# A nanobody against translation initiation factor 5, mutation by mutation

A histidine on a β-strand marks this site on the Mesorhizobium protein annotated as eukaryotic translation initiation factor 5. It offers a binder both a ring to lean on and a backbone to pair with, near a helix and a long loop.

Target sequence: MTLSRELFEADLTFHCPECETPVVRKGSWIKSAKVFICDACSTHTRLTYGLKLAIFDAHLHAPPNLPATRGQSRQ

Starting nanobody (VHH, 117 residues): EVQLVESGGGLVQPGGSLTLSCAASGFTFSDYNMAWYRQAPGKKRELVAFISFKSNTYYMDSVKGRFTISRDNAKNSVYLQMNSLRAEDTAVYYCAALLFVFTVSSWGQGTLVTVSS

Structure prediction before any mutation:
Amino acid sequence: MTLSRELFEADLTFHCPECETPVVRKGSWIKSAKVFICDACSTHTRLTYGLKLAIFDAHLHAPPNLPATRGQSRQ
Amino acid sequence: EVQLVESGGGLVQPGGSLTLSCAASGFTFSDYNMAWYRQAPGKKRELVAFISFKSNTYYMDSVKGRFTISRDNAKNSVYLQMNSLRAEDTAVYYCAALLFVFTVSSWGQGTLVTVSS
Repeated sequence: MTLSRELFEADLTFHCPECETPVVRKGSWIKSAKVFICDACSTHTRLTYGLKLAIFDAHLHAPPNLPATRGQSRQ
Repeated sequence: EVQLVESGGGLVQPGGSLTLSCAASGFTFSDYNMAWYRQAPGKKRELVAFISFKSNTYYMDSVKGRFTISRDNAKNSVYLQMNSLRAEDTAVYYCAALLFVFTVSSWGQGTLVTVSS
């Protein structure tokens, strides 16, 4: 239940929950930030500890692509 | 093949409660983040609640304290417990499987929730 220190210096990707615009931030930034404001849609998203854990865990775990019904893995 | 099937929607009075369920198949459910989105008439689809594969949660501010997302990996299911419902909660609610954080890979068909007297 802690943020993995090996990712503090890594560039981590997540997406705006409202518009799916990709966001890249350093893990140390994500660790200390309280809010993310999307440059594309201006939505404010609070970076709760649970959300920070979800972002870090996604970079430690790479699920397989879902079958062909919908796959949104690249831009 | 991936399937997400929502159920539990219906008509409920303001102040009432409702539990939505989403049954998943066709992928390793326990490896994926899941979310509930909703779309009210004339509005954009919006994130309601998120649960990670490790059960970490996130809620939009307007539902925090009223809605609870949960998952049961043994049943390949995600749930949304909705309490203290209000008219503005009226929407079609969609279950979503996330390939990454907030990258929706698959959608369910939706289940209608109507909050009305």

The structures here are predictions, and every statement about binding is inferred from them without any measurement. Numbering runs sequentially along each chain and follows no antibody scheme.

At the start, the binder's CDR3 loop meets that histidine, target His15. CDR2 lies along the target helix around Ala54 and Asp57, and CDR1 meets the target loop from Pro63 to Leu66. Each variant is made from, and compared with, the best design so far.

## p.Tyr32Leu + p.Phe102Ala

Together, p.Tyr32Leu + p.Phe102Ala are predicted to weaken binding. Binder Tyr32 in CDR1 rests against target Pro63, Pro64 and Leu66 and hydrogen-bonds to the Pro64 backbone. Binder Phe102 in CDR3 covers target His15, Pro17 and Leu51. The variant cannot be placed reliably, but losing either ring could cost packing.

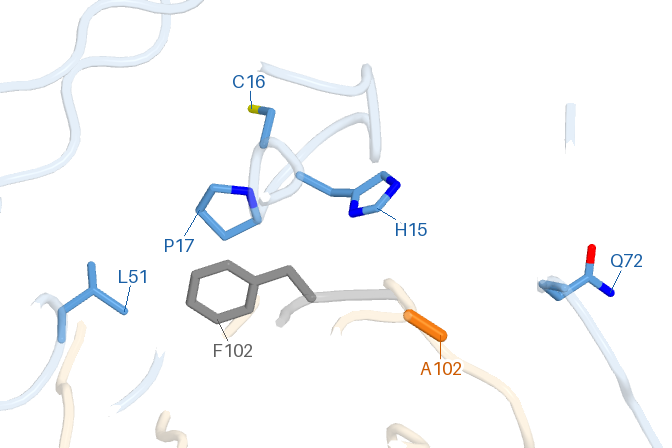
Binder p.Phe102Ala is overlaid on the earlier pose, with the old side chain gray, the new one orange, and target residues including His15, Pro17 and Leu51 blue. Only one of the repeated predictions is pictured each time, with dashes for its possible hydrogen bonds; some don't hold up in repeat predictions, and the text doesn't count them.

## p.Ser52Lys + p.Tyr58Phe

In CDR2, p.Ser52Lys + p.Tyr58Phe is predicted to destabilize the complex. Binder Ser52 only grazes target Ala54, while binder Tyr58 lies against target Thr45, Thr48 and Leu51. The new contacts are uncertain. A long lysine may crowd the helix, or the tyrosine hydroxyl may be missed.

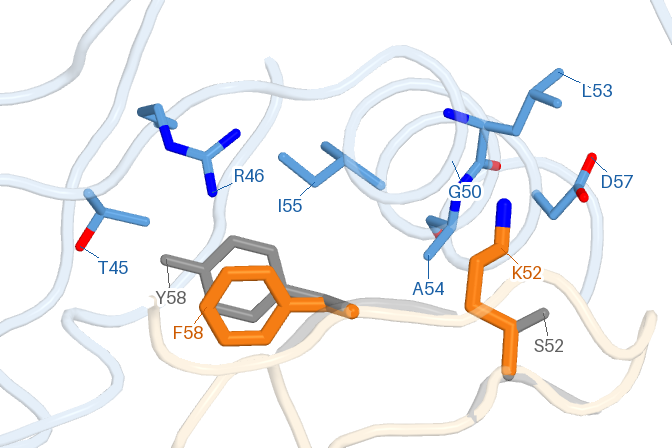
Binder p.Ser52Lys + p.Tyr58Phe is laid onto the earlier pose near target Thr45, Arg46 and Ala54.

## p.Asp31Ile

The CDR1 mutation p.Asp31Ile is predicted to weaken binding. Binder Asp31 merely brushes target Pro63, and the isoleucine variant has no dependable pose, so the contacts do not explain this result.

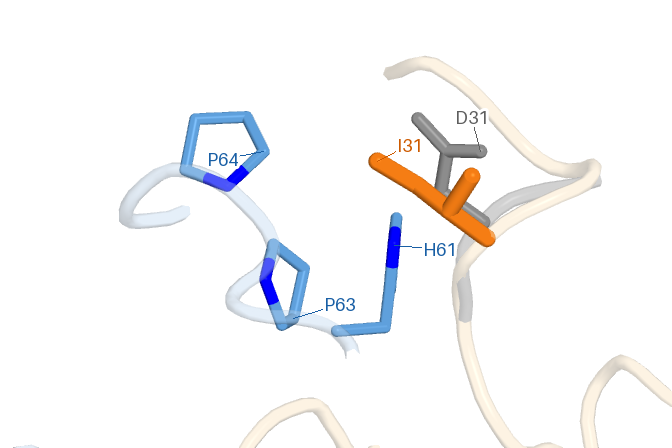
Binder p.Asp31Ile is superimposed on the earlier pose beside target His61, Pro63 and Pro64.

## p.Lys54Asp + p.Thr57Ser

Weaker binding is predicted for p.Lys54Asp + p.Thr57Ser in CDR2. Binder Lys54 forms a salt bridge with target Asp57, while binder Thr57 lightly touches target Thr48, Gly50 and Leu51. The new geometry is unresolved, but facing one aspartate with another plausibly turns attraction into repulsion.

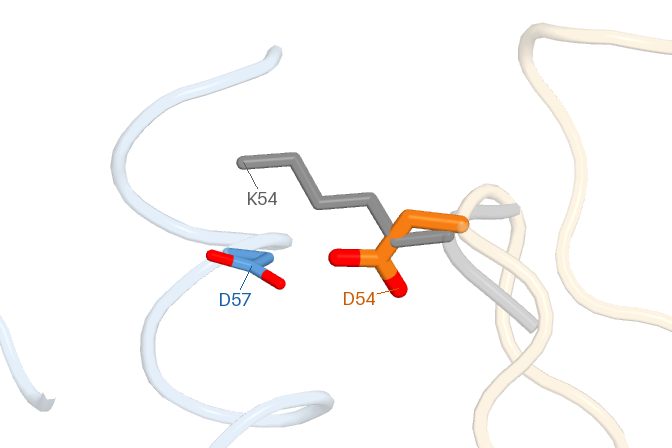
Binder p.Lys54Asp is overlaid on the earlier pose with target Asp57.

## p.Gly26Leu + p.Phe102Ser

The variant p.Gly26Leu + p.Phe102Ser is predicted to destabilize the complex. Binder Gly26 in CDR1 scarcely reaches target Pro67, and neither replacement can be positioned with confidence. A small, polar serine seems a poor substitute for the ring covering target Pro17 and Leu51, though the added leucine may also contribute.

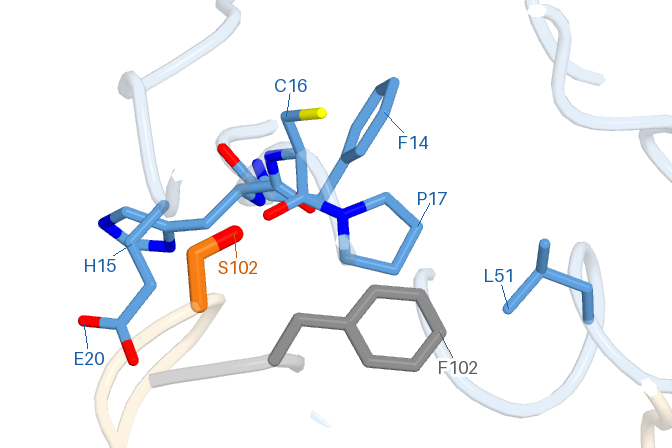
Binder p.Phe102Ser is set on the earlier pose among target His15, Pro17 and Leu51.

## p.Leu99Glu + p.Val101Pro

In CDR3, p.Leu99Glu + p.Val101Pro is predicted to weaken binding. Binder Leu99 skims the target loop from Pro63 to Leu66. Binder Val101 nestles against target Phe14 and Ile55 and pairs backbone to backbone with His15. No trustworthy pose emerges, but proline lacks an amide hydrogen and could disrupt that pairing, while glutamate brings charge toward a largely nonpolar stretch.

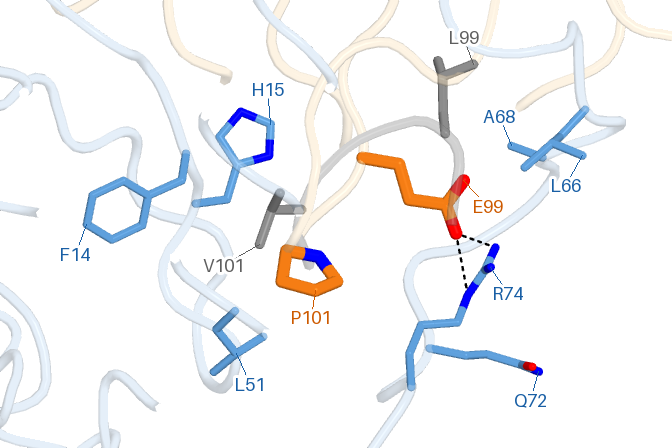
Binder p.Leu99Glu + p.Val101Pro appears with target Phe14, His15, Leu51 and Leu66.

## p.Phe53His

With p.Phe53His, the complex is predicted to become less stable. Binder Phe53 in CDR2 lies against target Asp57 and His61. Where the histidine would sit is unclear; its smaller, more polar ring may cover this surface less well.

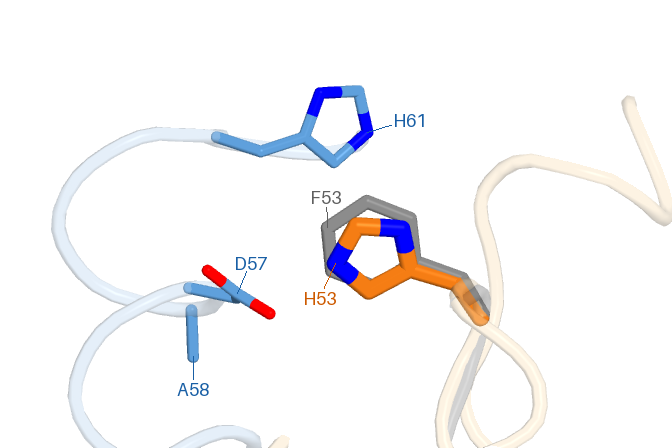
Binder p.Phe53His is laid onto the earlier pose near target Asp57, Ala58 and His61.

## p.Lys54His + p.Thr103Arg

The variant p.Lys54His + p.Thr103Arg is predicted to strengthen binding and becomes the best design so far. Binder His54 replaces the salt bridge to target Asp57 with a hydrogen bond. In CDR3, binder Arg103 lies against target His15, where threonine made a hydrogen bond.

Elsewhere, the binder's Tyr59 backbone gains a hydrogen bond to target Arg46, and binder Val101 and Phe102 reach target Ala54 and Cys16, respectively. Some packing on target Thr13, Phe14 and Pro64 is lost. The salt bridge appears dispensable, but neither mutation can be credited alone. Both are carried forward.

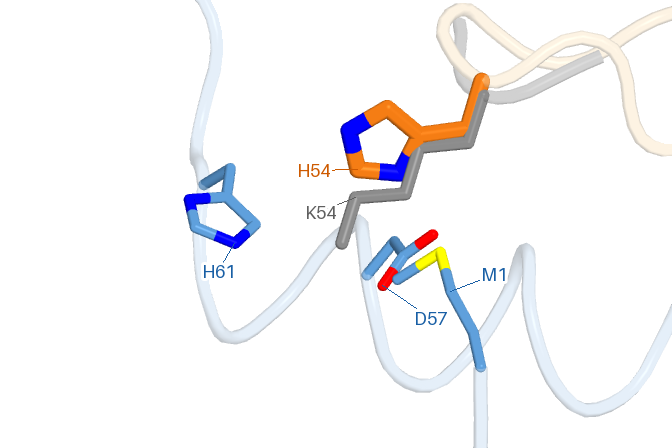
Binder p.Lys54His is shown with target Met1, Asp57 and His61.

## p.Phe53Tyr

Adding a hydroxyl through p.Phe53Tyr is predicted to weaken binding. Binder Tyr53 stays against target Asp57 and hydrogen-bonds to its backbone, but gives up target His61. Binder Tyr59 and Phe102 also lose target Arg46 and Cys16, respectively. The new hydrogen bond apparently does not repay the lost packing. Taken with the histidine variant, this suggests that a nonpolar ring suits the position.

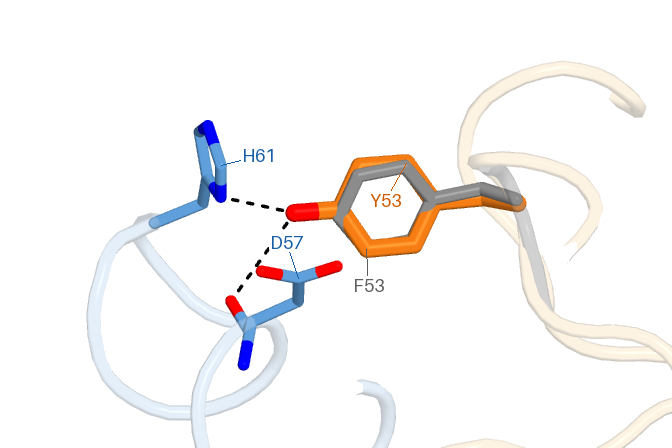
Binder p.Phe53Tyr is drawn beside target Asp57 and His61.

## p.Ser106Gln

The CDR3 mutation p.Ser106Gln is predicted to destabilize the complex. Binder Ser106 has no lasting target contact, and glutamine only just reaches target Thr69. Meanwhile, binder Tyr58 and Tyr59 lose hydrogen bonds to target Arg46. The binder may shift as a whole, since the local contacts offer no explanation.

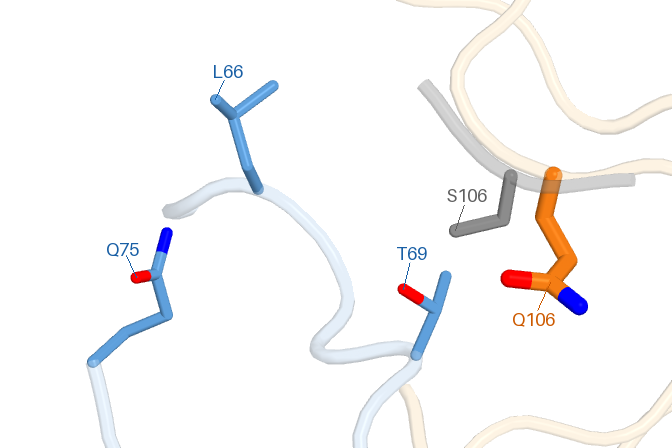
Binder p.Ser106Gln appears near target Leu66, Thr69 and Gln75.

## p.Phe53Leu + p.Phe100Lys

Combining p.Phe53Leu + p.Phe100Lys is predicted to weaken binding greatly. Beforehand, binder Phe53 contacts target Asp57 and His61, and binder Phe100 in CDR3 contacts target His15 and His59. The variant has no reliable placement. Losing the ring at 53, introducing charge at 100, or both could be responsible.

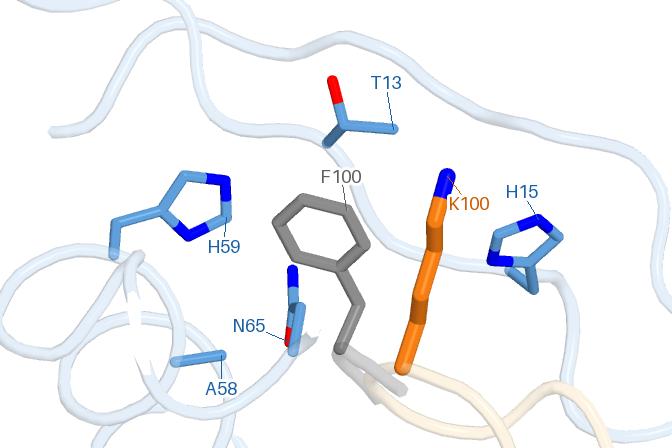
Binder p.Phe100Lys is shown with target Thr13, His15, Ala58 and His59.

## p.Phe102Gln

On its own, p.Phe102Gln is predicted to destabilize the complex severely. Binder Phe102 spans target His15, Cys16, Pro17 and Leu51, whereas glutamine's contacts cannot be assigned. This variant isolates a position previously changed only in pairs. A flexible, polar amide probably cannot replace a broad hydrophobic ring on this mostly nonpolar patch.

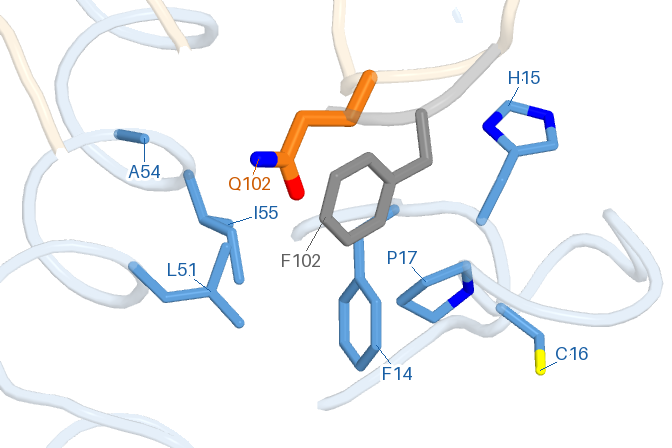
Binder p.Phe102Gln is drawn among target His15, Cys16, Pro17 and Leu51.

## p.Asp31Ser + p.Arg103Ser

Binding is predicted to weaken with p.Asp31Ser + p.Arg103Ser. Binder Asp31, which by now rests on target Pro63 and Pro64, becomes a serine that only grazes Pro64. Binder Ser103 still meets target His15, but the backbones of binder Tyr59 and Val104 lose hydrogen bonds to target Arg46 and Glu20, respectively. Either shortened side chain could loosen the fit.

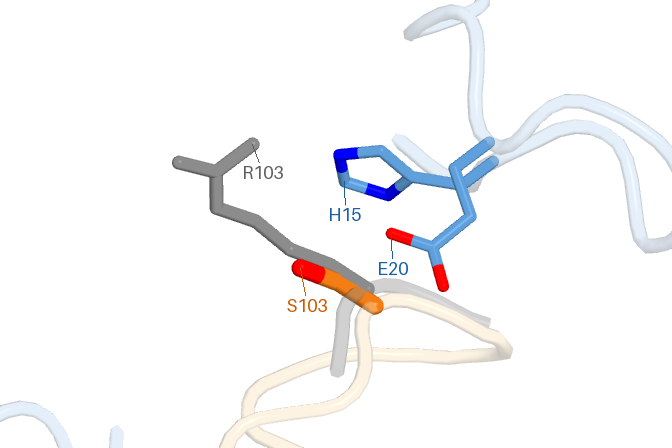
Binder p.Arg103Ser appears beside target His15 and Glu20.

## p.Phe100Gly

Removing a side chain through p.Phe100Gly is predicted to strengthen binding greatly, and this variant becomes the best design so far. Binder Phe100 leans on target His15 and His59, whereas glycine makes only faint contact with target Ala58. Yet binder Val2, Asp31 and Leu99 gain packing on target Leu66, His61 and Asn65, respectively.

The ring may have held the binder away from the target loop, or glycine may permit a more suitable CDR3 backbone. The hydrogen bond from binder Tyr59 to target Arg46 disappears here too, so its loss alone is a doubtful explanation for earlier setbacks.

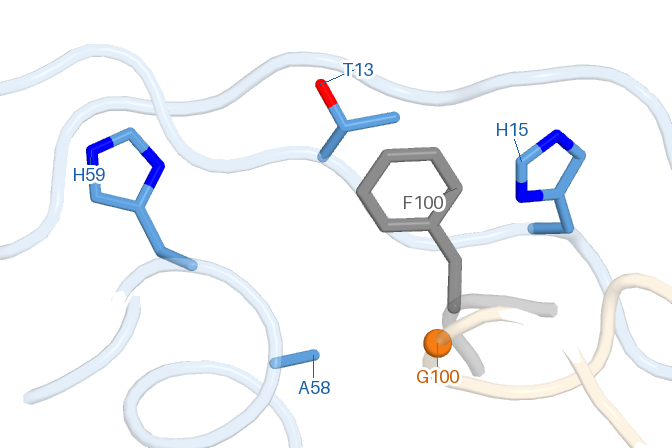
Binder p.Phe100Gly is shown with target Thr13, His15, Ala58 and His59.

## p.His54Leu + p.Phe102Met

A much less stable complex is predicted for p.His54Leu + p.Phe102Met. Leucine's side chain cannot reproduce the hydrogen bond from binder His54 to target Asp57. Methionine is hydrophobic but lacks the flat face that binder Phe102 presents to target His15, Pro17 and Leu51. With the pose uncertain, either loss may matter.

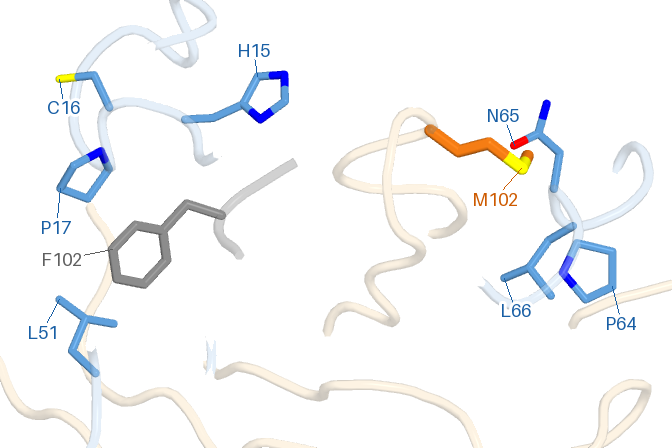
Binder p.Phe102Met is overlaid on the earlier pose near target His15, Pro17 and Leu51.

## p.Asp31Ser + p.Tyr58Asp

The pair p.Asp31Ser + p.Tyr58Asp is predicted to weaken binding sharply. Binder Asp31 now touches target His61 and hydrogen-bonds to it through its own backbone. Binder Tyr58 covers target Thr45, Thr48 and Leu51 and hydrogen-bonds to the Arg46 backbone. The new arrangement is undetermined. Aspartate seems too short and charged to replace tyrosine, although the serine may share responsibility.

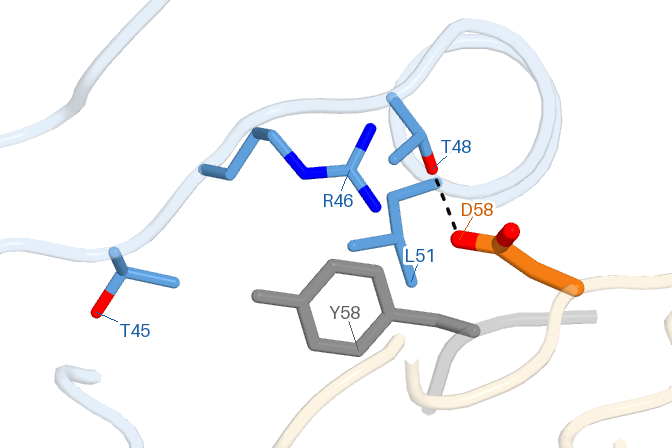
Binder p.Tyr58Asp is drawn with target Thr45, Arg46, Thr48 and Leu51.

## p.Val101Phe + p.Val104Leu

Enlarging CDR3 side chains with p.Val101Phe + p.Val104Leu is predicted to destabilize the complex strongly. Binder Val101 fits against target Phe14, Ala54 and Ile55 while pairing with the His15 backbone, and the backbone of binder Val104 hydrogen-bonds to target Glu20. No convincing pose results. Extra bulk may overfill the space between strand and helix and pull these backbone bonds apart.

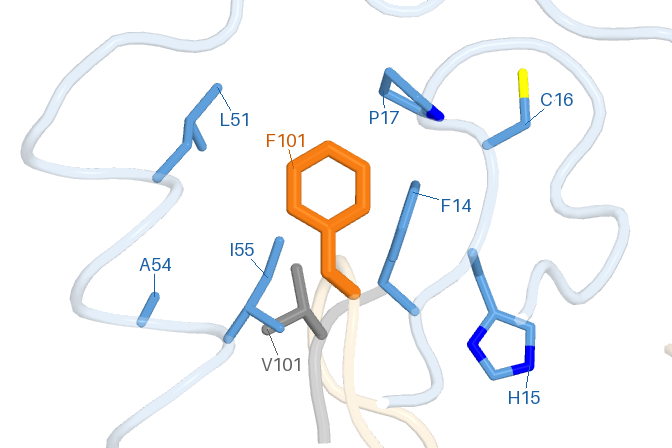
Binder p.Val101Phe appears among target Phe14, His15, Ala54 and Ile55.

## p.Arg103Leu

The mutation p.Arg103Leu is predicted to weaken binding by a wide margin. Both arginine and leucine at binder position 103 lie against target His15, so that contact does not explain the difference. A positive charge may suit the surroundings of target Glu20, though no salt bridge is seen.

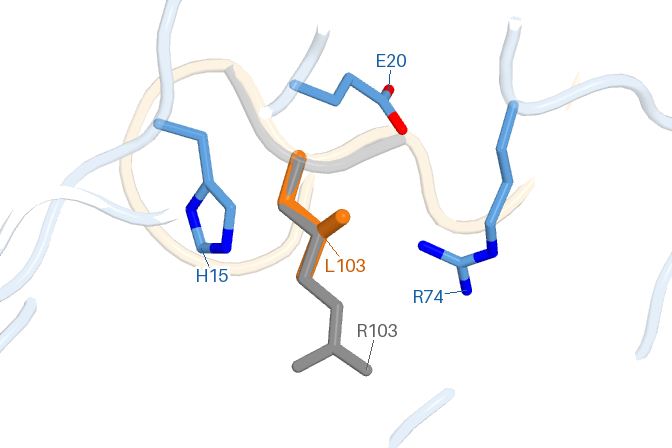
Binder p.Arg103Leu is shown near target His15, Glu20 and Arg74.

## The resulting design

The best design overall carries p.Lys54His + p.Phe100Gly + p.Thr103Arg. It is predicted to bind far more strongly than the start, and its interface is modelled with confidence.

Final sequence: EVQLVESGGGLVQPGGSLTLSCAASGFTFSDYNMAWYRQAPGKKRELVAFISFHSNTYYMDSVKGRFTISRDNAKNSVYLQMNSLRAEDTAVYYCAALLGVFRVSSWGQGTLVTVSS

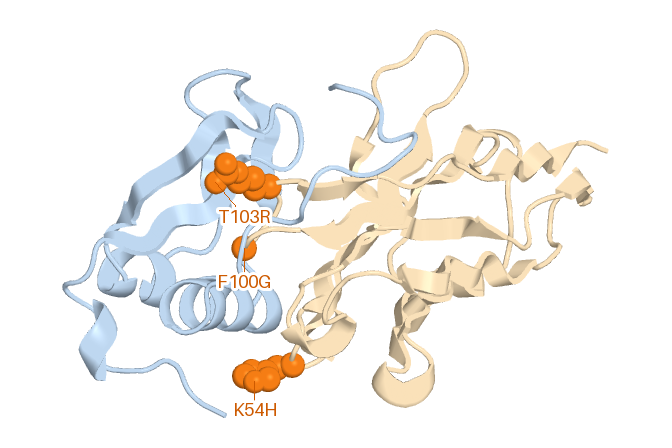
The whole complex shows the target in pale blue and the binder in pale orange, with orange spheres marking p.Lys54His + p.Phe100Gly + p.Thr103Arg.

## What this target wants from a binder

The predictions favor a CDR3 fitted closely around target His15. On the binder, that means compact Val101 with its backbone free to pair, aromatic Phe102 over target Pro17 and Leu51, and a long, positively charged arginine at 103. Glycine is strongly preferred to phenylalanine at binder position 100, even though the ring itself touches more of the target.

In CDR2, they favor nonpolar, aromatic Phe53, a hydrogen-bonding partner for target Asp57 at position 54, and Tyr58 for both packing and hydrogen bonding. In CDR1, they favor keeping Asp31 and Tyr32 against the target loop. The evidence for binder positions 32, 54, 58 and 101 comes from paired mutations and is less certain.

The predictions argue against small or polar replacements at binder position 102, more polar rings at 53, isoleucine at 31, leucine at 103 and glutamine at 106. More tentatively, they disfavor acidic residues at 54 or 58, and proline or extra bulk at 101.